Q: The surface this nanobody covers is mostly helical, with a few loop residues alongside, and belongs to a mycothiol-dependent enzyme of the maleylpyruvate isomerase family from Mycobacterium.

The target sequence is: MADDEVAALHLAVCRRFGEAVRSAHGRWDRRSPCEEWDARGVLEHVIGFHDVLVLRPLQLKPDRPRDDPQARWQLTYDALRAAFESGRMTQLDAYRLMPNLTRDVLVHTWDLARAVGRTIGWIPHGAGSSTTACLLTRGP

The starting nanobody is: QVQLQESGGGLVQAGGSLRLSCVASGRPVSDLAMVWFRQAPGKERKFVAAIVGGYIVYAESVKGRFTISRDNAKNTVHLQMNSLKPEDTAVYYCHSEDPLLMKEYWGKGTQVTVSS

Predicted starting complex, target first:
């Protein structure tokens, strides 16, 4: 897959995650399918792995307000787009993982939507995440 | 509260090897994003390697020479550094991120000096 196609797919899935973030207004303390995470925890997990795997290696991690989840995601998305537009993404070791990260964002979009009581029509019924997906980033 | 302590730095000849360790306390390393950074004199801190969940990534300058690993039983992250070059000379910092608490933690660093 050409670099432009990899980036376009990942950014498209990130935009869908942004839709779930906007629909979560006022419901960030709702419990998610992950036993230990509320909706805010799902958001911060997605932000966190992008920071560690992509943005920090490129020195593009933005400053973010602590108490504005929508702004926190928007700043993350903008930084990711800048990372891809810079042309440095193909030299980043995480590039080889991008299909995995794209799938993880999609799974966590479902987790967030379920936490806040929203059905996202482009995600098939029953295709959402499980407790196993939540455990992948916690290690063993 | 997470505390991080690096060890294993020292003076080594070019082509040699060192193994750095970062012992964490307060949280299991399996629940954290664990990152190595380095800072050469007069330079910014630069990313070296990270382990988070099942993912491992390296800076291009160290790929194939350095290996990051996690020992959950000892709550420790290691950086095996092989084929060392003078340009690897830096203070190496262990860094941890806990996205659930929105907190970052830094060790005090360990000096690595590679002589030609």
């Amino acid at each position: 897959m050409a670099d432009d196609e990899v980036a376009a797919l990942h950014l498209a899935v990130c935009r869908r995650f942004g839709e779930a973030v906007r629909s979560a207004h006022g419901r960030w303390d709702r419990r998610s399918p992950c036993e230990e995470w509320d909706a805010r925890g799902v958001l911060e997990h997605v932000i966190g792995f992008h920071d560690v795997l992509v943005l920090r290696p490129l020195q593009l991690k933005p400053d973010r307000p602590r108490d504005d989840p929508q702004a926190r995601w928007q700043l993350t998305y903008d930084a990711l787009r800048a990372a891809f537009e810079s042309g440095r993404m193909t030299q980043l070791d995480a590039y080889r993982l991008m299909p995995n990260l794209t799938r993880d964002v999609l799974v966590h979009t479902w987790d967030l939507a379920r936490a806040v009581g929203r059905t996202i029509g482009w995600i098939p019924h029953g295709a959402g995440s499980s407790t196993t997906a939540c455990l992948l980033t916690r290690g063993p | 509260q997470v505390q991080l302590q690096e060890s294993g730095g020292g003076l080594v000849q070019a082509g040699g090897s060192l193994r750095l360790s970062c012992v964490a306390s307060g949280r299991p390393v399996s629940d954290l994003a664990m990152v190595w950074f380095r800072q050469a004199p007069g330079k910014e801190r630069k990313f070296v390697a990270a382990i988070v969940g099942g993912y491992i990534v390296y800076a291009e300058s160290v790929k194939g020479r350095f290996t990051i690993s996690r020992d959950n039983a000892k709550n420790t992250v290691h950086l095996q550094m092989n084929s060392l070059k003078p340009e690897d000379t830096a203070v190496y910092y262990c860094h941890s991120e806990d996205p659930l608490l929105m907190k970052e933690y830094w060790g005090k660093g360990t000096q690595v000096t590679v002589s030609s």

How should I read the results?

A: All structures and binding effects here are predictions and may be mistaken. Numbering runs sequentially along each chain, without an antibody scheme. Every substitution is in the binder, and each variant is built on and compared with the current lead, initially the starting nanobody.

Q: What happens with Val57 to Gln in CDR2 and Met102 to Tyr in CDR3?

A: The variant is predicted to bind far worse and cannot be placed reliably. In the lead, Val57 rests against the target's Leu53, Asp93 and Ala94, and Met102 lies along its Arg40, Glu44 and Arg66. Either added polarity or a stiff ring replacing a flexible chain could be responsible.

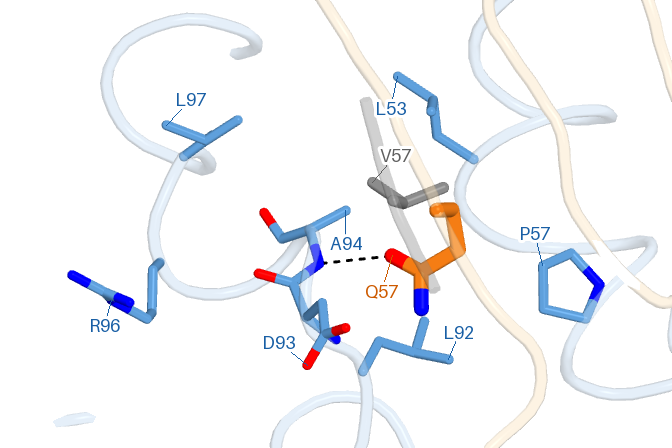
Val57 to Gln near the target's Leu53, Asp93 and Ala94, with the old side chain gray, the new one orange and target residues blue. Throughout, dashed lines are the polar contacts of just the one model drawn; a bond that most other predictions lack is treated as absent in the text.

Q: And Tyr55 to Ser with Val57 to Ile, both in CDR2?

A: Computed binding drops sharply, again without a dependable pose. Tyr55 normally contacts the target's Leu53, Leu97, Asn100 and Leu101 and hydrogen bonds to Asp104. Serine is probably too short to do the same, though the larger Ile57 may contribute.

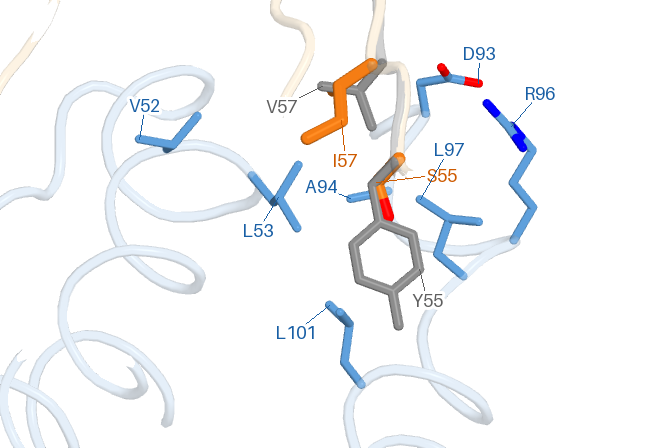
Tyr55 to Ser and Val57 to Ile, laid onto the earlier design's pose, near the target's Leu53, Asp93 and Leu97.

Q: What about Pro99 to Phe and Leu101 to Ala in CDR3?

A: The calculation strongly favors this pair, which becomes the current lead. Pro99 met the target's Glu44 and His45, whereas Phe99 spreads over His45, Gly48, Phe49 and Val52. Since glycine has no side chain, Gly48 plausibly leaves room for a ring beside hydrophobic neighbors. The binder's Leu101 only grazed the target's Arg66, while Ala101 makes a backbone hydrogen bond to it. Either substitution, or both, could explain the gain.

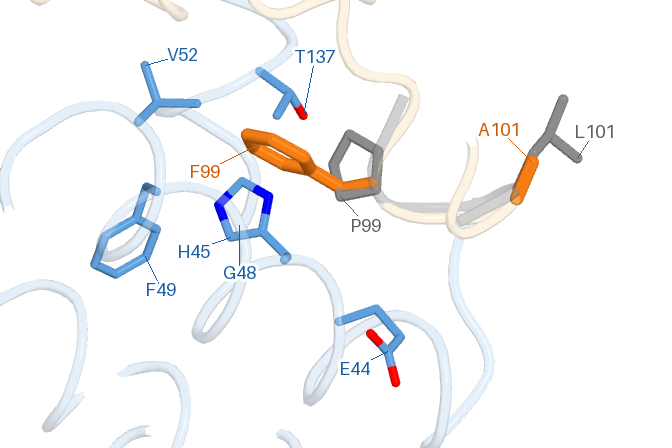
Pro99 to Phe and Leu101 to Ala, with the target's His45, Gly48, Phe49 and Val52.

Q: How does Tyr55 to Val fare alongside Leu100 to Tyr?

A: It scores far below the lead, and its placement is uncertain. Valine lacks the ring and hydroxyl that Tyr55 offers the target's leucines and Asp104. Tyrosine might also crowd the spot where Leu100 meets the target's Trp37 and Gly41.

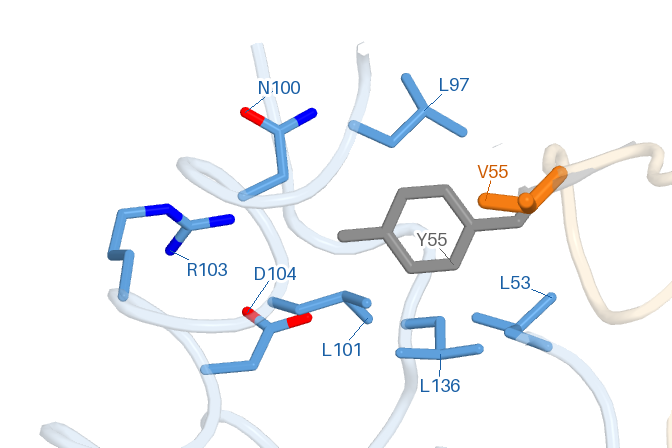
Tyr55 to Val, with the target's Leu53, Leu97, Leu101 and Asp104.

Q: Suppose Ala33 to Ile in CDR1 is combined with Gly53 to Phe in CDR2?

A: That is greatly inferior by the score, and no trustworthy pose emerges. Ala33 sits against the target's Val52, and Gly53 just brushes its Leu136 and Thr137. Both substitutions add bulk, so crowding at either site is a reasonable guess.

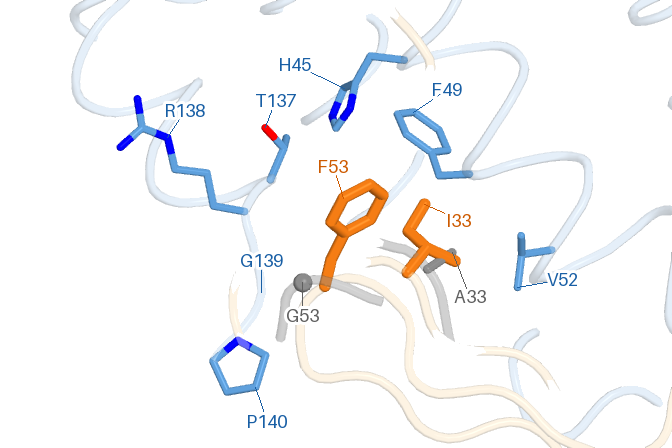
Gly53 to Phe and Ala33 to Ile, with the target's Phe49, Val52 and Thr137.

Q: What does Tyr55 to Glu do alone?

A: It is predicted to bind much worse, with no reliable placement. Glutamate would bring a negative charge among the target's leucines and near Asp104, to which tyrosine can donate a hydrogen bond. Changing this position is enough to upset the modelled complex.

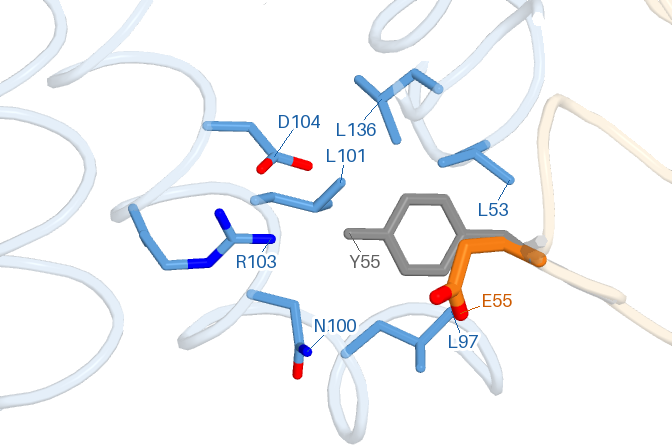
Tyr55 to Glu, laid onto the earlier design's pose, with the target's Leu53, Leu97, Leu101 and Asp104.

Q: And Tyr58 to Arg in CDR2, with Met102 to Ile?

A: The calculation heavily disfavors them. Arg58 keeps the backbone hydrogen bond to the target's Asp93 and adds a salt bridge there, but the binder's Ile56 loses its backbone bond to the target's Arg96. Ile102 retains the target's Glu44 and Arg66 while giving up Arg40 and Arg72, which methionine reaches in this lead. The new salt bridge apparently cannot offset the losses.

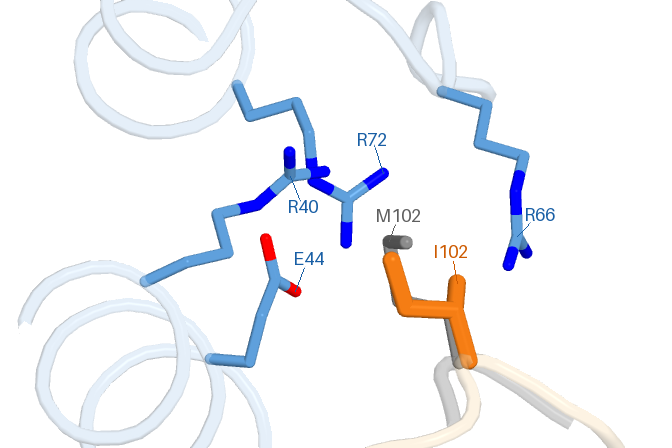
Met102 to Ile, with the target's Arg40, Glu44, Arg66 and Arg72.

Q: What comes of Leu100 to Met?

A: It scores about level with the lead, so leucine stays. Methionine keeps contact with the target's Gly41 and trades Trp37 for His45, seemingly an even exchange between hydrophobic side chains of similar size.

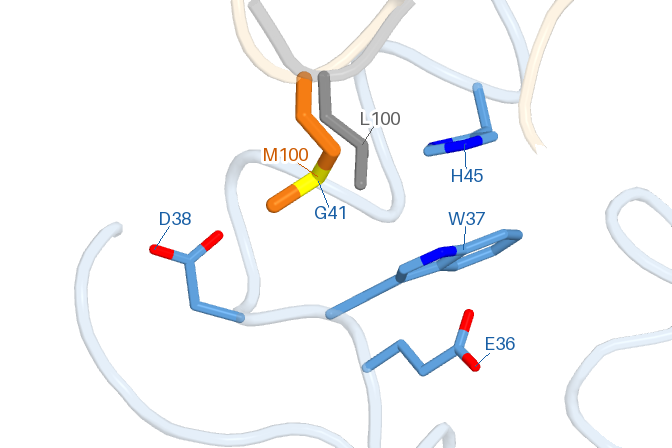
Leu100 to Met, with the target's Trp37, Gly41 and His45.

Q: How about Ala101 to Leu and Lys103 to Arg in CDR3?

A: Computed binding goes down a long way. The restored Leu101 keeps the backbone bond to the target's Arg66, and neither residue at 103 touches the target consistently. The contacts do not explain this result, though it cautions against crediting Phe99 alone for the earlier gain.

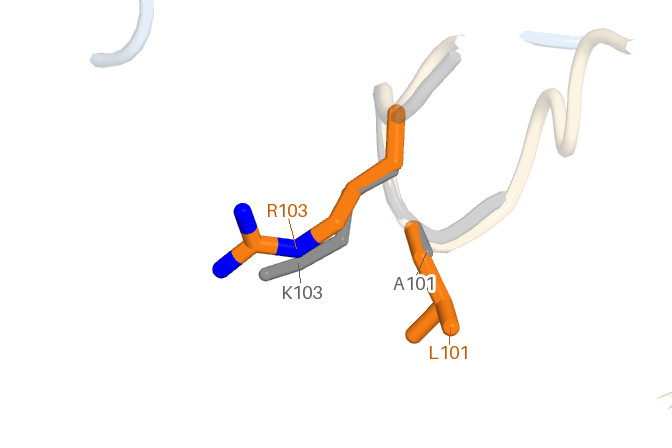
Ala101 to Leu and Lys103 to Arg, with no target residue close enough to be drawn.

Q: What about Asp31 to Glu in CDR1, with Tyr55 to Phe?

A: This variant is predicted to bind far worse. Phe55 still meets the target's Leu53, Leu97, Asn100 and Leu101, but loses the hydrogen bond to Asp104 and the contact with Leu136 that tyrosine has in this lead. The binder's Val57 also leaves the target's Asp93. Glu31 skims the target's Leu136, where Asp31 had no lasting contact. The missing hydroxyl is a likely cause, although Glu31 may share responsibility.

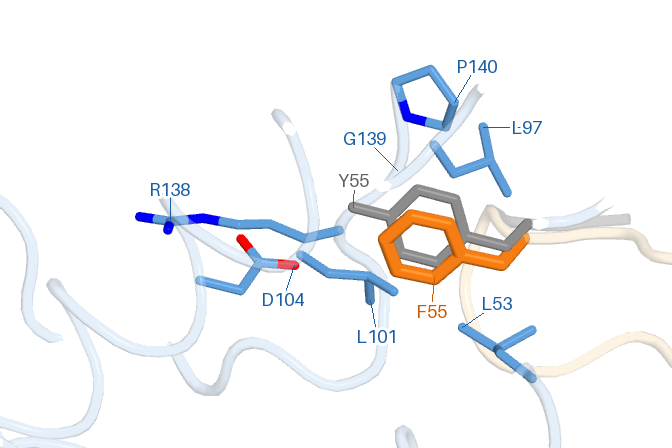
Tyr55 to Phe, with the target's Leu53, Leu97, Leu101 and Asp104.

Q: What is the effect of Gly53 to Ala?

A: It is inferior by the score. Glycine's light contacts with the target's Leu136 and Thr137 shift to Thr137 and Gly139, and the binder's Leu100 picks up the target's His45. With phenylalanine also part of a disfavored variant, CDR2 may need glycine's small size or backbone freedom here.

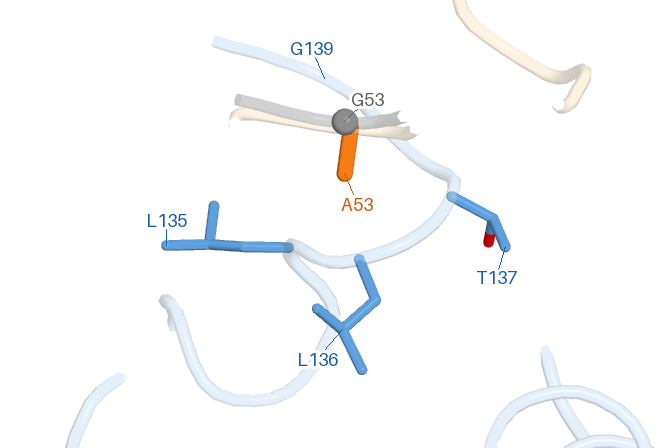
Gly53 to Ala, with the target's Leu136, Thr137 and Gly139.

Q: And Phe99 to Tyr?

A: It scores far below the lead. The ring keeps the target's His45 and Gly48 and gains Glu44, but loses Phe49 and Val52. The hydroxyl may suit that hydrophobic patch poorly and displace the ring. Gains elsewhere, including a salt bridge from the binder's Glu104 to the target's Lys61, do not rescue it, and the binder's Asp31 now approaches the like-charged Glu36 of the target.

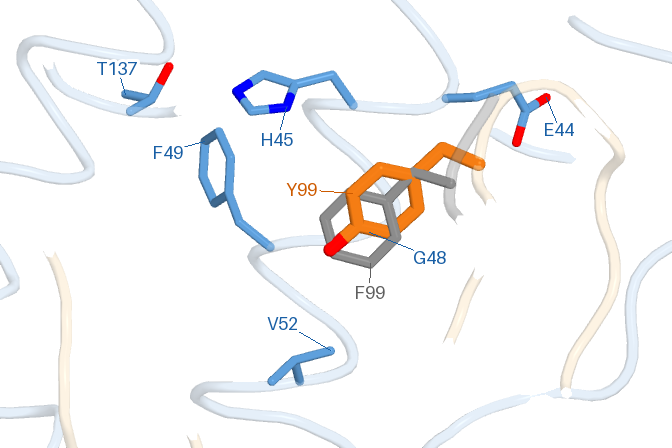
Phe99 to Tyr, with the target's Glu44, His45, Gly48, Phe49 and Val52.

Q: What does Leu100 to Pro do?

A: Computed binding goes up, and this becomes the current lead. Proline keeps contact with the target's Trp37 and lets go of Gly41, so extra contact is not the explanation. Its ring restricts the backbone and may hold CDR3 in a suitable shape, which leucine and methionine would not enforce.

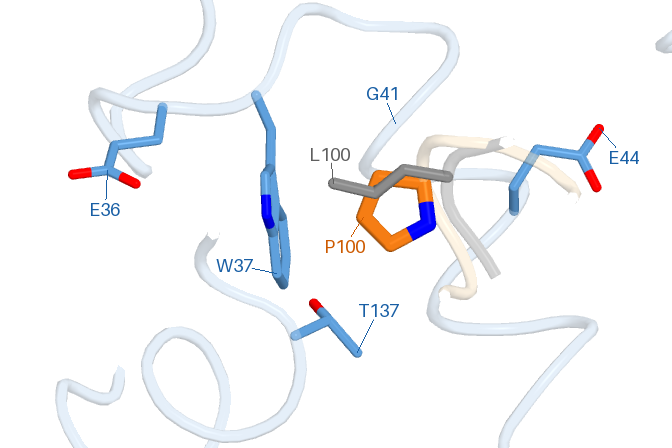
Leu100 to Pro, with the target's Trp37, Gly41 and Glu44.

Q: How does Arg27 to Asp in CDR1 compare?

A: The calculation shows essentially no preference, and arginine is kept. Neither side chain has a persistent contact with the target, which probably explains why reversing the charge matters so little.

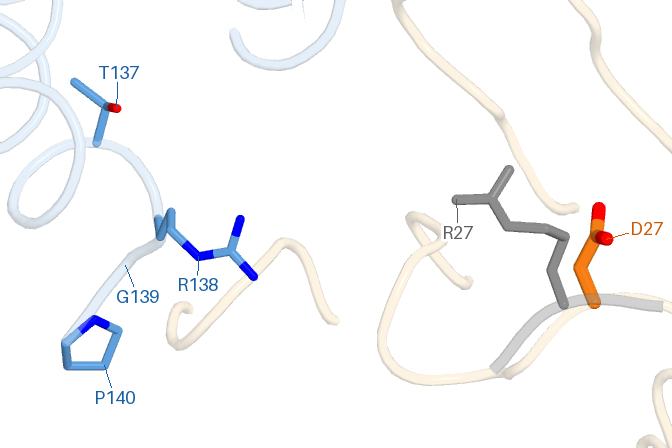
Arg27 to Asp, with the target's Thr137, Arg138, Gly139 and Pro140.

Q: What about Tyr58 to Leu together with Met102 to Ile?

A: The pair is strongly disfavored by the calculation. Leu58 loses the backbone bond to the target's Asp93, the binder's Val57 slips off that same residue, and Ile56 loses its bond to the target's Arg96. Ile102 falls short of the target's Arg72, although Ala101 regains a backbone bond to Arg66. Both Ile102 variants fare badly, but both also replace Tyr58, so the effects cannot be separated.

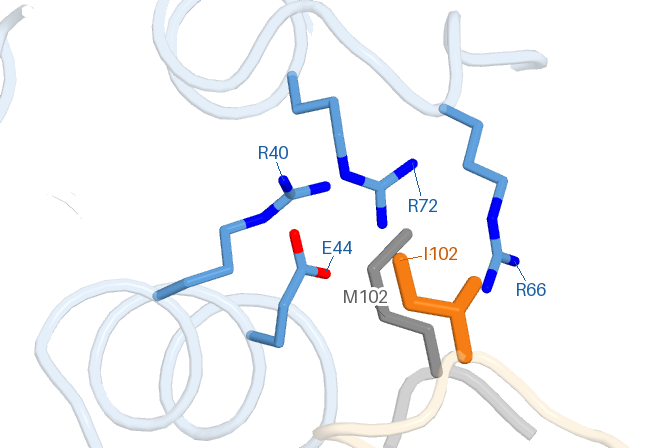
Met102 to Ile, with the target's Arg40, Glu44, Arg66 and Arg72.

Q: And Val52 to Tyr in CDR2, with Phe99 to Ile?

A: The variant is predicted to bind worse. The binder's Val52 touched the target's Val52 and Leu53, whereas Tyr52 reaches His45, Phe49 and Leu136 and hydrogen bonds to His45. Ile99 contacts the target's Glu44, His45 and Gly48 but, like Tyr99, misses Phe49 and Val52. Tyr52 may replace only part of the lost hydrophobic contact.

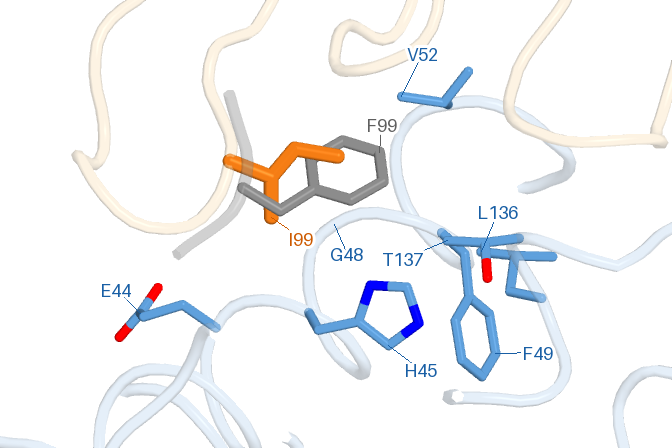
Phe99 to Ile, with the target's His45, Gly48, Phe49 and Val52.

Q: What happens with Pro100 to Thr?

A: It scores below the lead. Threonine loses the target's Trp37 and only brushes His45. Elsewhere, the binder's Val52 and Phe99 gain the target's Phe49 and Glu44 respectively, while its Glu97 leaves the target's Val52. This fits a preference for a nonpolar, restrained residue at 100.

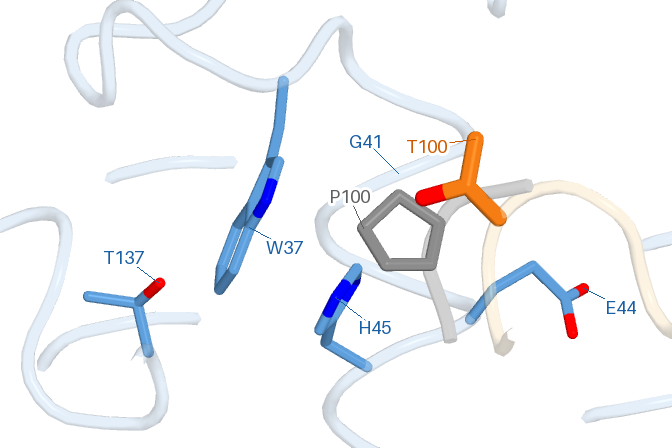
Pro100 to Thr, with the target's Trp37, Gly41 and His45.

Q: Which design comes out best overall?

A: The one carrying Pro99 to Phe, Leu101 to Ala and Leu100 to Pro. It is predicted to bind far better than the start, with a confidently modelled interface.

Its sequence is: QVQLQESGGGLVQAGGSLRLSCVASGRPVSDLAMVWFRQAPGKERKFVAAIVGGYIVYAESVKGRFTISRDNAKNTVHLQMNSLKPEDTAVYYCHSEDFPAMKEYWGKGTQVTVSS

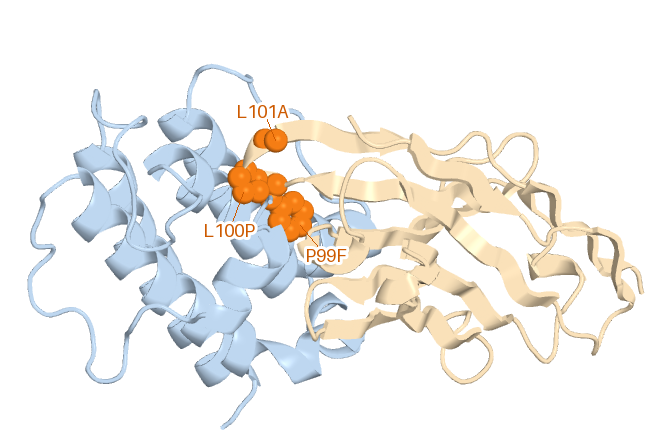
The whole final complex, with the target pale blue, the binder pale orange and the side chains that differ from the start as orange spheres.

Q: What does this target want from a binder?

A: The predictions favor two aromatic anchors. Tyr55 supplies a ring for the target's Leu53, Leu97 and Leu101 and a hydroxyl for Asp104. Phe99 supplies a nonpolar ring across the target's His45, Gly48, Phe49 and Val52. Next to it they favor proline at 100, against the target's Trp37, and alanine at 101, though that choice is never isolated.

Around these, the best design keeps Gly53, the nonpolar Val57, and backbone bonds from Ile56 and Tyr58 to the target's Arg96 and Asp93. The long, flexible Met102 lies along the target's Glu44, Arg66 and Arg72. The binder's Glu97 and Glu104 pair with the target's Arg56, and its Lys63 with Asp93, although no variant probes those salt bridges.

The predictions argue against a negative charge at 55, a hydroxyl on the ring at 99, threonine at 100 and even a methyl group at 53. Less certainly, they discourage shrinking Tyr55 or removing its hydroxyl, and replacing Tyr58 and Met102 together.